Engineer: The target is a DUF4936 domain-containing protein from unclassified Betaproteobacteria: MTLGYYVYYRVAIDQAERAKRVVAALQQDVLALTGVRGRLLHRRDDPATWMEIYEGIADQRAFDASLAAAVDRCAFSSVLAAGSQRITEIFGPV

The starting antibody Fv is: VH: QVQLVQSGAEVKKPGASVKVSCKASGYTFTAYNMNWMRQAPGQGLEWMGWINTVAGKPTYADKFQGRVTFTLDTSISTAYMELSRLRSDDTAVYYCARRIRLYDDGGFDKWGQGTLVTVSS VL: DVVMTQSPLSLPVTLGQPASISCRSSQSLESEFGNNYLHWYLQKPGQSPQLLIYLASDRAWGVPDRFSGSGSGTDFTLKISRVEAEDVGVYYCMQSLEVLRTFGQGTKLEIK

Structure prediction before any mutation:
């Protein structure tokens, strides 16, 4: 059975275009490492709040390691709004 | 079985530096980030920052920026905190504590025993 | 910075009686999925802090069920249904929704 990873954060308003490029590179790295293609959305009523979605995760430990490594390589913190961080929540099927 | 064992108490003079070690055992060191806190005598807890145990990249609370350095030796599962230009108000017990690296849904679940640093003239 | 305010700061309790500690944050600690990034610690005399409650209401491993956490948004409560002698110490709340972690001032629980 498979898990879903839902990663969200607030992006600095003046960094949105750079953030798109950073996340695109991050998600390509995750795809290369794990075979999982991510999606990127923003909250409808708060466009500065973004969500990365990764689904079909069978091996949580392996995916955790790969996602963390990809995030560490892209210097992600430079595009976050002040005080924001990546928040990851994990869901399984009901 | 999870343990964080810190180095022993230190007595320092103002203007000196101190380096506290935190040796981890019983878990995968690189699965958790290491946080540092301090507690002055009779006072509450203050977060000093954390270090990513994979990338080795620290984040410092603004108050300590420029005086504190976090480092790692992953080959011996050990984190270090160095505080420079010590003042008497840096007298405190210093703690390391772990937090899972990928997601922050459990708080600091294991703490070191603390290291008393006394700064006196 | 997220300011965490605890009350009371000093809490004398008779053995076997309930105790309640309040923690208020200067901004919401609720995530997009409804989790509250608020944690409670107990520091017993002469010891390092230990995690009691995480995510506002989940007990850490080994914590007795007489400890419970509740609340959401900006207002949180730690309850002890019947205080025992081993519960003496200082209780801290901490938020971790923002990257800068901040603690409340502490509540010293004593047996009177």
């Amino acid at each position: 059975m498979t898990l879903g990873y839902y990663v969200y954060y607030r992006v600095a308003i003046d960094q949105a275009e750079r953030a798109k490029r950073v996340v695109a590179a991050l998600q390509q790295d995750v795809l290369a490492l794990t075979g999982v293609r991510g999606r990127l959305l923003h909250r409808r009523d708060d466009p500065a709040t973004w969500m990365e979605i990764y689904e079909g995760i069978a091996d949580q430990r392996a995916f955790d390691a790969s996602l963390a490594a990809a995030v560490d390589r892209c210097a992600f913190s430079s595009v976050l709004a002040a005080g924001s961080q990546r928040i990851t929540e994990i869901f399984g099927p009901v | 079985q999870v343990q964080l064992v810190q180095s022993g108490a230190e007595v320092k003079k103002p203007g000196a530096s101190v380096k506290v070690s935190c040796k981890a055992s019983g878990y995968t060191f690189t699965a958790y980030n290491m946080n540092w806190m301090r507690q002055a005598p009779g006072q509450g807890l203050e977060w000093m920052g954390w270090i990513n145990t994979v990338a080795g990249k620290p984040t410092y609370a603004d108050k300590f920026q420029g005086r504190v350095t976090f480092t790692l030796d992953t080959s011996i599962s050990t984190a270090y905190m160095e505080l420079s230009r010590l003042r008497s108000d840096d007298t405190a017990v210093y703690y390391c504590a772990r937090r899972i690296r990928l997601y922050d849904d459990g708080g600091f679940d294991k703490w070191g025993q603390g290291t008393l640093v006394t700064v006196s003239s | 910075d997220v300011v965490m305010t605890q009350s009371p700061l000093s809490l004398p309790v008779t053995l076997g009686q309930p105790a309640s500690i309040s923690c208020r944050s200067s901004q919401s600690l609720e995530s997009e999925f409804g989790n509250n990034y608020l944690h409670w610690y107990l520091q017993k005399p002469g010891q390092s802090p230990q995690l009691l409650i995480y995510l506002a209401s989940d007990r850490a491993w080994g914590v007795p069920d007489r400890f419970s956490g509740s609340g959401s948004g900006t207002d949180f409560t730690l309850k002890i249904s019947r205080v025992e002698a081993e519960d003496v110490g200082v209780y801290y709340c901490m938020q971790s929704l923002e990257v800068l972690r901040t603690f409340g001032q502490g509540t010293k629980l004593e047996i009177k």

Analyst: All structures and binding effects here are computed estimates, still to be confirmed by experiment.

Engineer: With each chain numbered sequentially, H: and L: marking the antibody's heavy and light chains and target residues unprefixed, what does L:Tyr37Glu do?

Analyst: It is predicted to be strongly deleterious. This CDR-L1 tyrosine rests against Ile87 and hydrogen-bonds to Glu89. The variant cannot be placed reliably on the target, so its contacts are unknown, but losing the ring and bringing an acid near Glu89 are plausible causes.

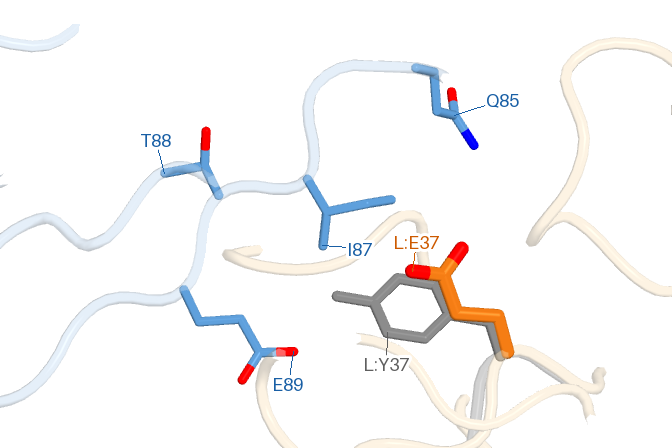
L:Tyr37Glu overlaid on the earlier pose, with the old side chain gray, the new one orange, and target residues including Ile87 and Glu89 blue. Throughout, dashed lines are the polar contacts of just the one model drawn; some don't hold up in repeat predictions, and the text doesn't count them.

Engineer: What about H:Ala55Thr, in CDR-H2?

Analyst: It ranks about level with the start, which stays the incumbent. Alanine touches Asp72 on a target helix, and the larger threonine also reaches Ala68. Elsewhere, L:Ser31 loses its hydrogen bond to Tyr8, which may offset the added contact.

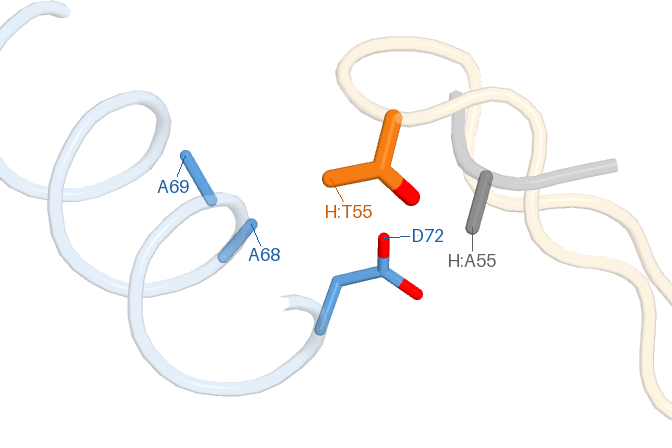
H:Ala55Thr beside Ala68, Ala69 and Asp72.

Engineer: How does L:Glu32Pro fare in CDR-L1?

Analyst: The swap is predicted to be neutral and is not kept. Glutamate lies against Tyr8 and Thr49, forms a salt bridge with Arg43, and hydrogen-bonds to Tyr8 through its backbone. Proline retains only the Tyr8 packing. The L:Ser31 bond to Tyr8 and the H:Leu102 contact with Asp64 also go, perhaps balanced by a new salt bridge from H:Arg101 to Asp64.

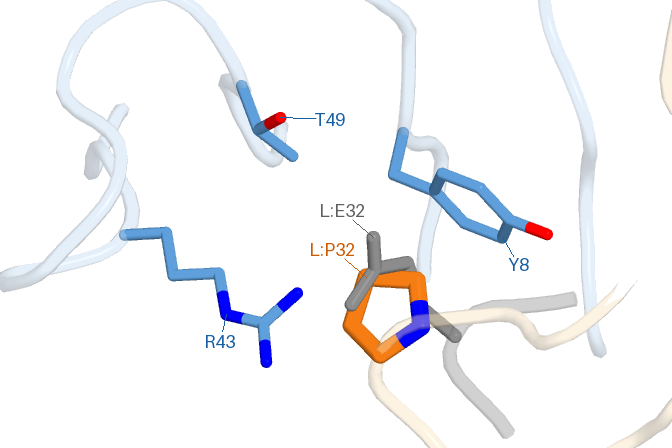
L:Glu32Pro with Tyr8, Arg43 and Thr49.

Engineer: And L:Glu32Ile at the same position?

Analyst: That variant is far more likely to bind, by the model, and becomes the incumbent. Isoleucine gives up Arg43 and Thr49, and L:Ser31 again loses its bond to Tyr8. Unlike proline, though, isoleucine keeps the backbone hydrogen bond to Tyr8 along with the packing. My inference is that this site beside an aromatic ring prefers a nonpolar side chain, provided the backbone can still bond.

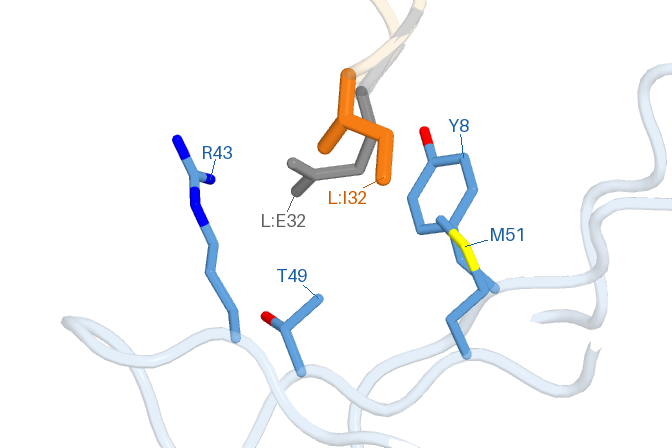
L:Glu32Ile among Tyr8, Arg43, Thr49 and Met51.

Engineer: What happens next door with L:Phe33Trp?

Analyst: It ranks lower, so phenylalanine stays. Either ring sits against Tyr6, Tyr8, Met51, Glu89 and Phe91 on the target's strands. With tryptophan, however, L:Ser31 loses its hydrogen bond to Glu89 and L:Glu98 loses a salt bridge with Arg10. The bulkier ring may shift its neighbours without reaching anything new.

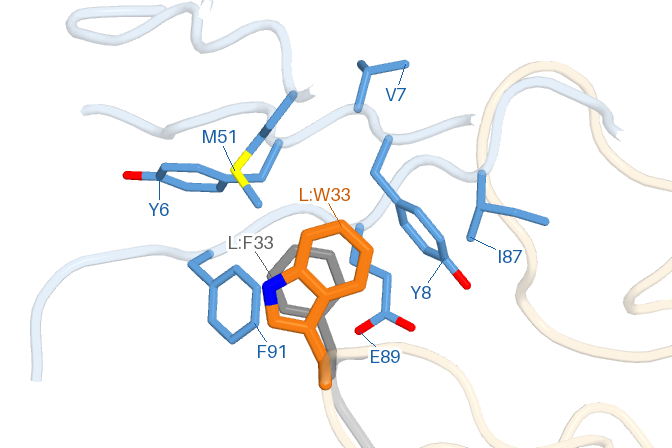
L:Phe33Trp with Tyr6, Tyr8, Met51, Glu89 and Phe91.

Engineer: In CDR-L3, what does L:Leu97Val do?

Analyst: It is predicted to be deleterious and is dropped. The backbone hydrogen bond to Gln85 survives, but leucine's contact with Ile87 disappears. Valine is also hydrophobic, so the likely problem is its shorter reach.

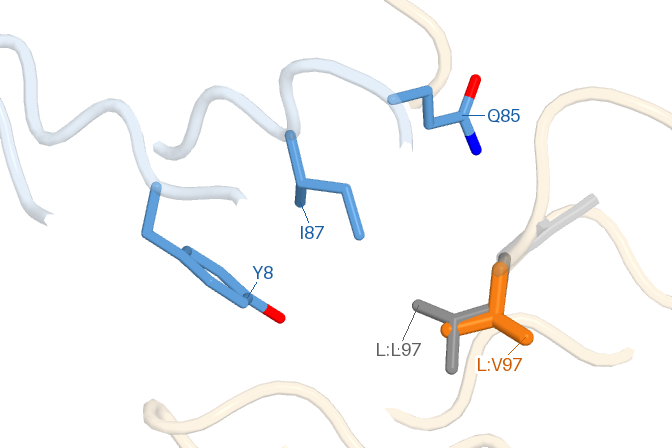
L:Leu97Val near Tyr8, Gln85 and Ile87.

Engineer: How does the round with H:Ala31Asp go?

Analyst: This CDR-H1 swap is predicted to be beneficial and joins L:Ile32 in the incumbent. Alanine only grazes Arg61, whereas aspartate forms a salt bridge with it. Nearby, H:Arg101 gains packing and a salt bridge with Asp64, and the H:Leu102 backbone bonds to Gln60. Pairing the charges may help seat the heavy chain along this helix.

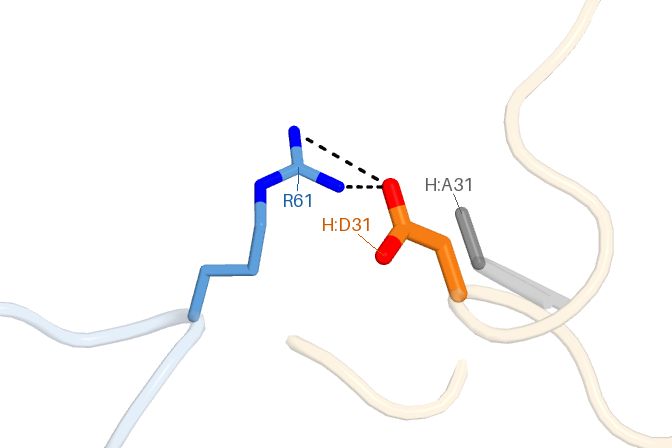
H:Ala31Asp beside Arg61.

Engineer: What of H:Leu102Tyr, in CDR-H3?

Analyst: By the model it is less likely to bind, and leucine remains. Leucine touches Asp64 and makes that backbone bond to Gln60. Tyrosine spreads across Gln60, Arg61 and Asp64 but loses the bond, suggesting that broader contact does not make up for a less suitable backbone position.

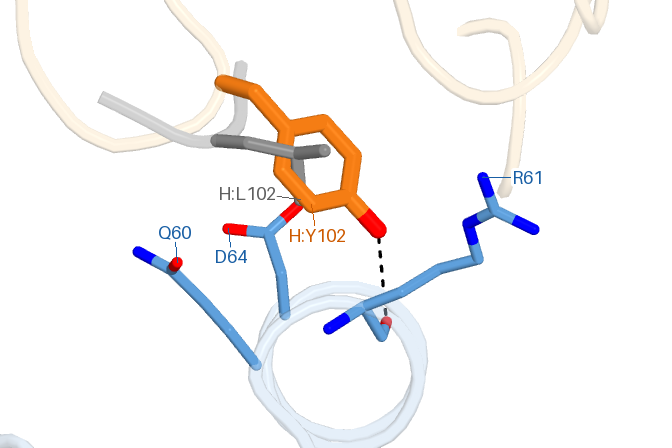
H:Leu102Tyr with Gln60, Arg61 and Asp64.

Engineer: And L:Val99Asp, back in CDR-L3?

Analyst: It ranks lower than the incumbent and is set aside. Valine lies against Gly83 and Gln85 in a target loop. Aspartate keeps the Gln85 contact and the main-chain hydrogen bond with Gly83, but loses the Gly83 packing, perhaps because a charged group suits that close fit poorly. Although H:Tyr103 gains contact with Asp64 and Thr88, H:Arg101 lets go of Asp64 and H:Leu102 loses its Gln60 bond.

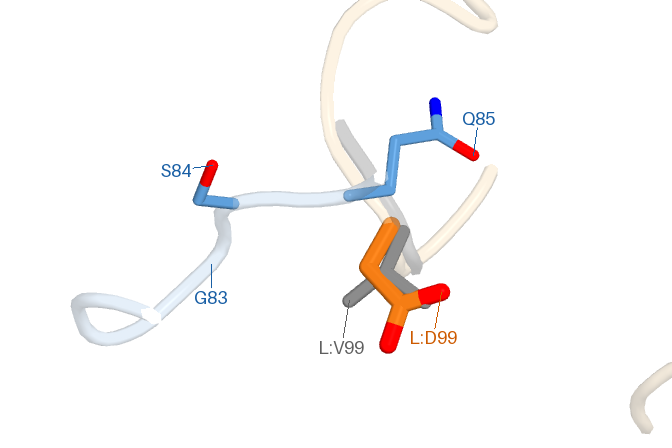
L:Val99Asp alongside Gly83, Ser84 and Gln85.

Engineer: What does L:Asn35Asp do in CDR-L1?

Analyst: The model makes it far less likely to bind, so asparagine is retained. Its amide touches and hydrogen-bonds to Glu89. Aspartate has nearly the same shape, but its carboxylate cannot donate that bond and puts negative charge beside Glu89. This probably outweighs new H:Tyr103 contacts with Asp64 and Ala68, and relief of a similar charge clash between H:Asp104 and Glu89. H:Arg101 also loses its Asp64 packing, and H:Leu102 its Gln60 bond.

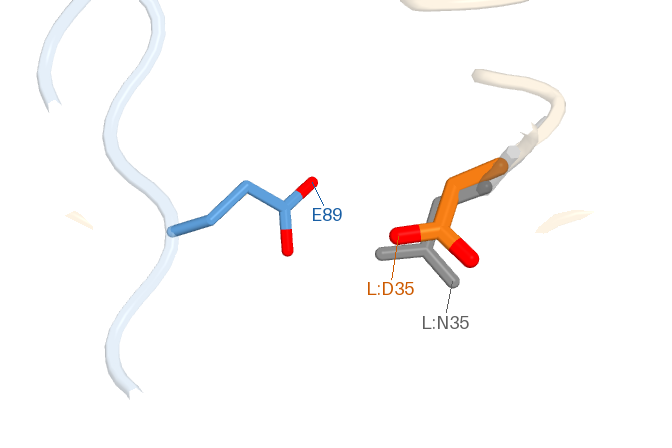
L:Asn35Asp next to Glu89.

Engineer: How does H:Leu102Val compare?

Analyst: It is predicted to be deleterious and is not carried forward. Valine still touches Asp64, H:Tyr103 gains contact with Ile90, and H:Asp104 comes away from Glu89. As with tyrosine, though, the backbone bond to Gln60 is gone, which may be their shared cost.

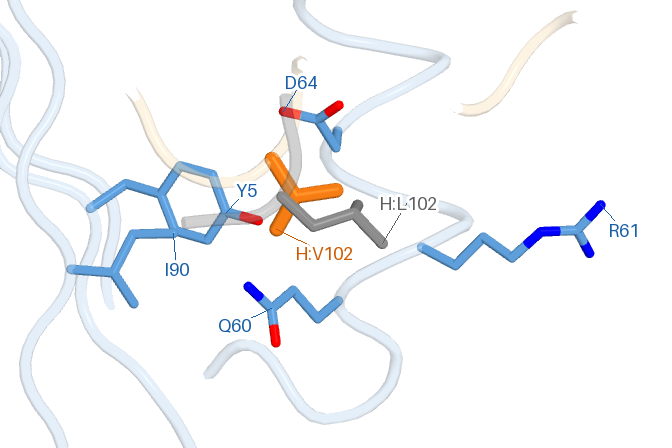
H:Leu102Val with Tyr5, Gln60, Arg61, Asp64 and Ile90.

Engineer: What does H:Ala55Thr do on the current incumbent?

Analyst: Here it ranks higher and is kept. The side chain's contact moves from Asp72 to Ala68, where threonine's methyl group could suit the small nonpolar surface. The same swap is predicted to be neutral without L:Ile32 and H:Asp31, so background seems to matter, though the contacts do not clearly show why.

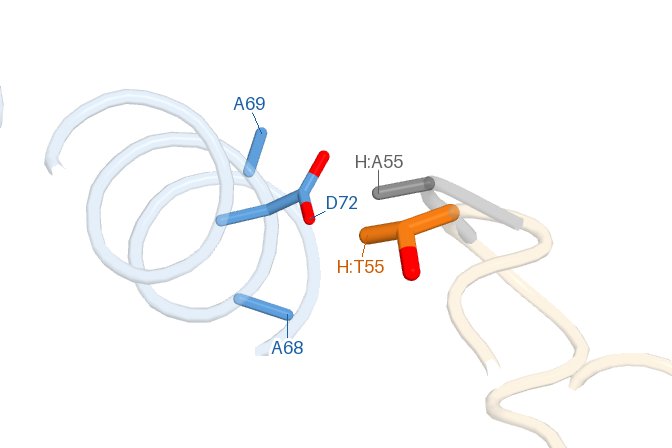
H:Ala55Thr with Ala68, Ala69 and Asp72.

Engineer: And the round with L:Ile32Pro?

Analyst: Proline ranks lower, leaving isoleucine in place. In this incumbent, isoleucine touches Tyr8 and Met51 and bonds to Tyr8 through its backbone. Proline, which has no backbone NH, keeps only the Tyr8 packing, and L:Phe33 loses contact with Tyr8. This fits its earlier tie with glutamate, since each seems to offer only part of what isoleucine supplies.

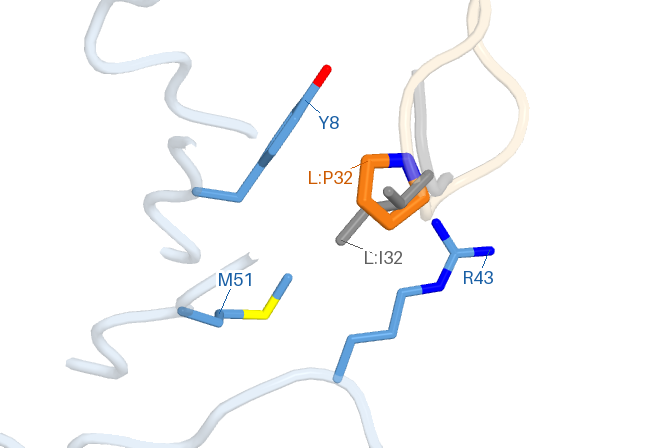
L:Ile32Pro near Tyr8, Arg43 and Met51.

Engineer: What comes of H:Thr55Glu?

Analyst: It is less likely to bind, by the model, so threonine stays. Glutamate leaves Ala68 for Ala69 and Asp72 and forms a salt bridge with Arg73. H:Asn52 gains a hydrogen bond to Asp72, and H:Lys57 to the Cys74 backbone. Meanwhile H:Arg101 loses its packing and salt bridge with Asp64. The new contacts may be worth less than those surrendered earlier along the helix.

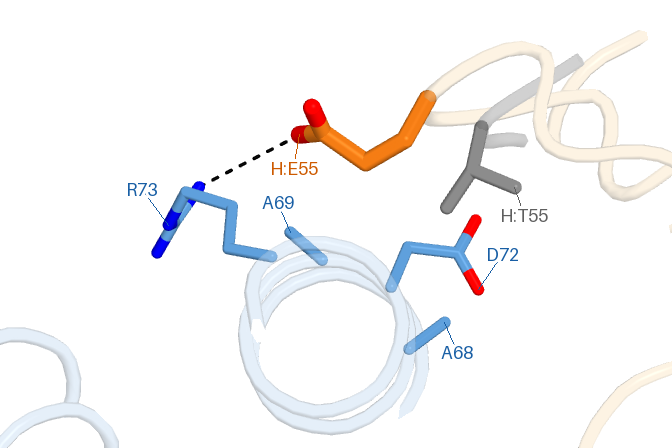
H:Thr55Glu among Ala68, Ala69, Asp72 and Arg73.

Engineer: How about H:Lys57Met in the same loop?

Analyst: The prediction is neutral, and the incumbent keeps lysine. Both side chains lean on Asp72, while H:Arg101 loses its Asp64 packing in the variant. Lysine's charge apparently adds little that a long uncharged chain cannot match.

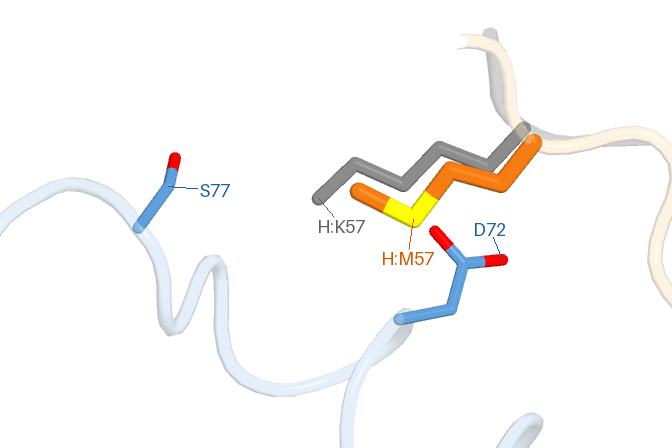
H:Lys57Met beside Asp72 and Ser77.

Engineer: What does H:Asp31Ser do?

Analyst: It ranks far lower, and aspartate is retained. Serine scarcely reaches Arg61, so the salt bridge is lost, although H:Thr28 now touches that arginine. With both alanine and serine trailing aspartate, the useful feature appears to be negative charge rather than polarity alone.

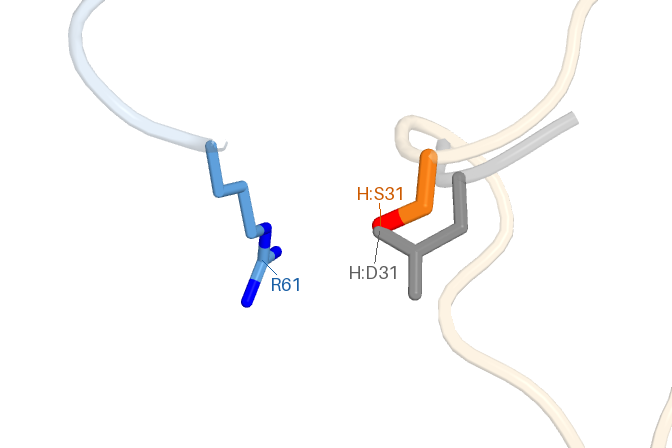
H:Asp31Ser next to Arg61.

Engineer: And H:Leu102Gly?

Analyst: That swap is predicted to be deleterious and is not adopted. Leucine here rests against Arg61 and Asp64 and bonds to Gln60 through its backbone. Glycine loses all of this and merely brushes Ile90, while the H:Arg101 salt bridge with Asp64 breaks. Tyrosine, valine and glycine all forfeit the Gln60 bond, suggesting that leucine's shape holds the loop in position.

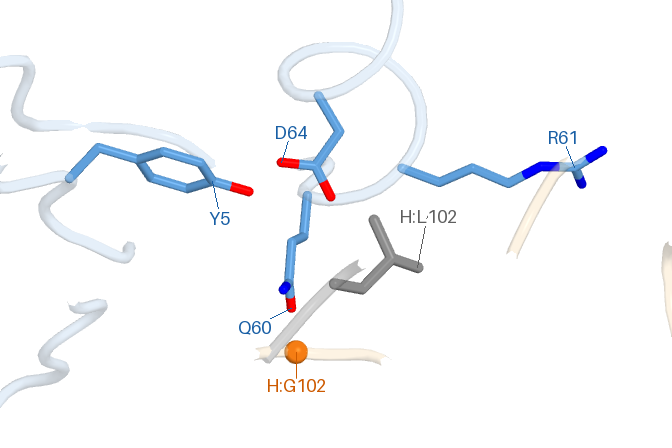
H:Leu102Gly with Tyr5, Gln60, Arg61 and Asp64.

Engineer: Which design ranks highest overall?

Analyst: The one with L:Glu32Ile + H:Ala31Asp + H:Ala55Thr, which ranks far higher than the start and has a confidently predicted interface: VH: QVQLVQSGAEVKKPGASVKVSCKASGYTFTDYNMNWMRQAPGQGLEWMGWINTVTGKPTYADKFQGRVTFTLDTSISTAYMELSRLRSDDTAVYYCARRIRLYDDGGFDKWGQGTLVTVSS VL: DVVMTQSPLSLPVTLGQPASISCRSSQSLESIFGNNYLHWYLQKPGQSPQLLIYLASDRAWGVPDRFSGSGSGTDFTLKISRVEAEDVGVYYCMQSLEVLRTFGQGTKLEIK

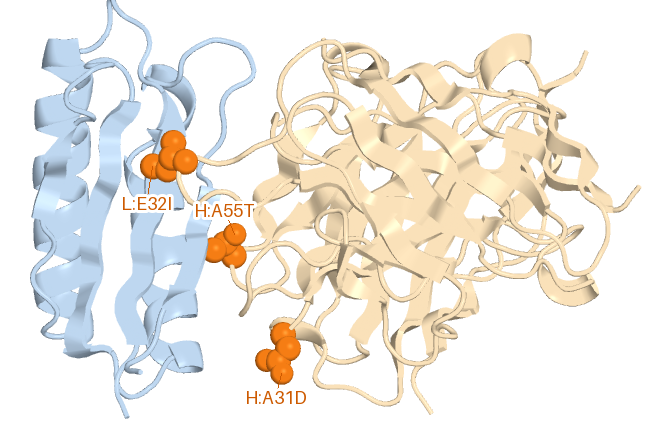
The whole final complex, with the target pale blue, the antibody pale orange, and the side chains from L:Glu32Ile + H:Ala31Asp + H:Ala55Thr as orange spheres.

Engineer: So what does this target want from a binder?

Analyst: On its strands, the predictions favor nonpolar L:Ile32 and L:Phe33 over Tyr8 and Met51, with the backbone bond to Tyr8 intact. Glu89 is best met by uncharged hydrogen-bond donors, here L:Ser31, L:Asn35 and L:Tyr37. CDR-L3 bonds through its backbone to Gly83 and Gln85, and does best with leucine at L:97 reaching Ile87 and valine at L:99 against the loop.

Along the helix, they favor an acid at H:31 for Arg61, leucine at H:102 supporting the Gln60 bond, and threonine at H:55 against Ala68, at least in this background. H:Arg101 pairs with Asp64, though no swap tests it directly, and H:57 accepts lysine or methionine.

They disfavor acids at L:35 and L:37 most sharply, along with an acid at L:32 or serine at H:31. They also argue against acids at L:99 and H:55, proline in place of L:Ile32, tryptophan at L:33, and shortening either interface leucine or enlarging H:Leu102.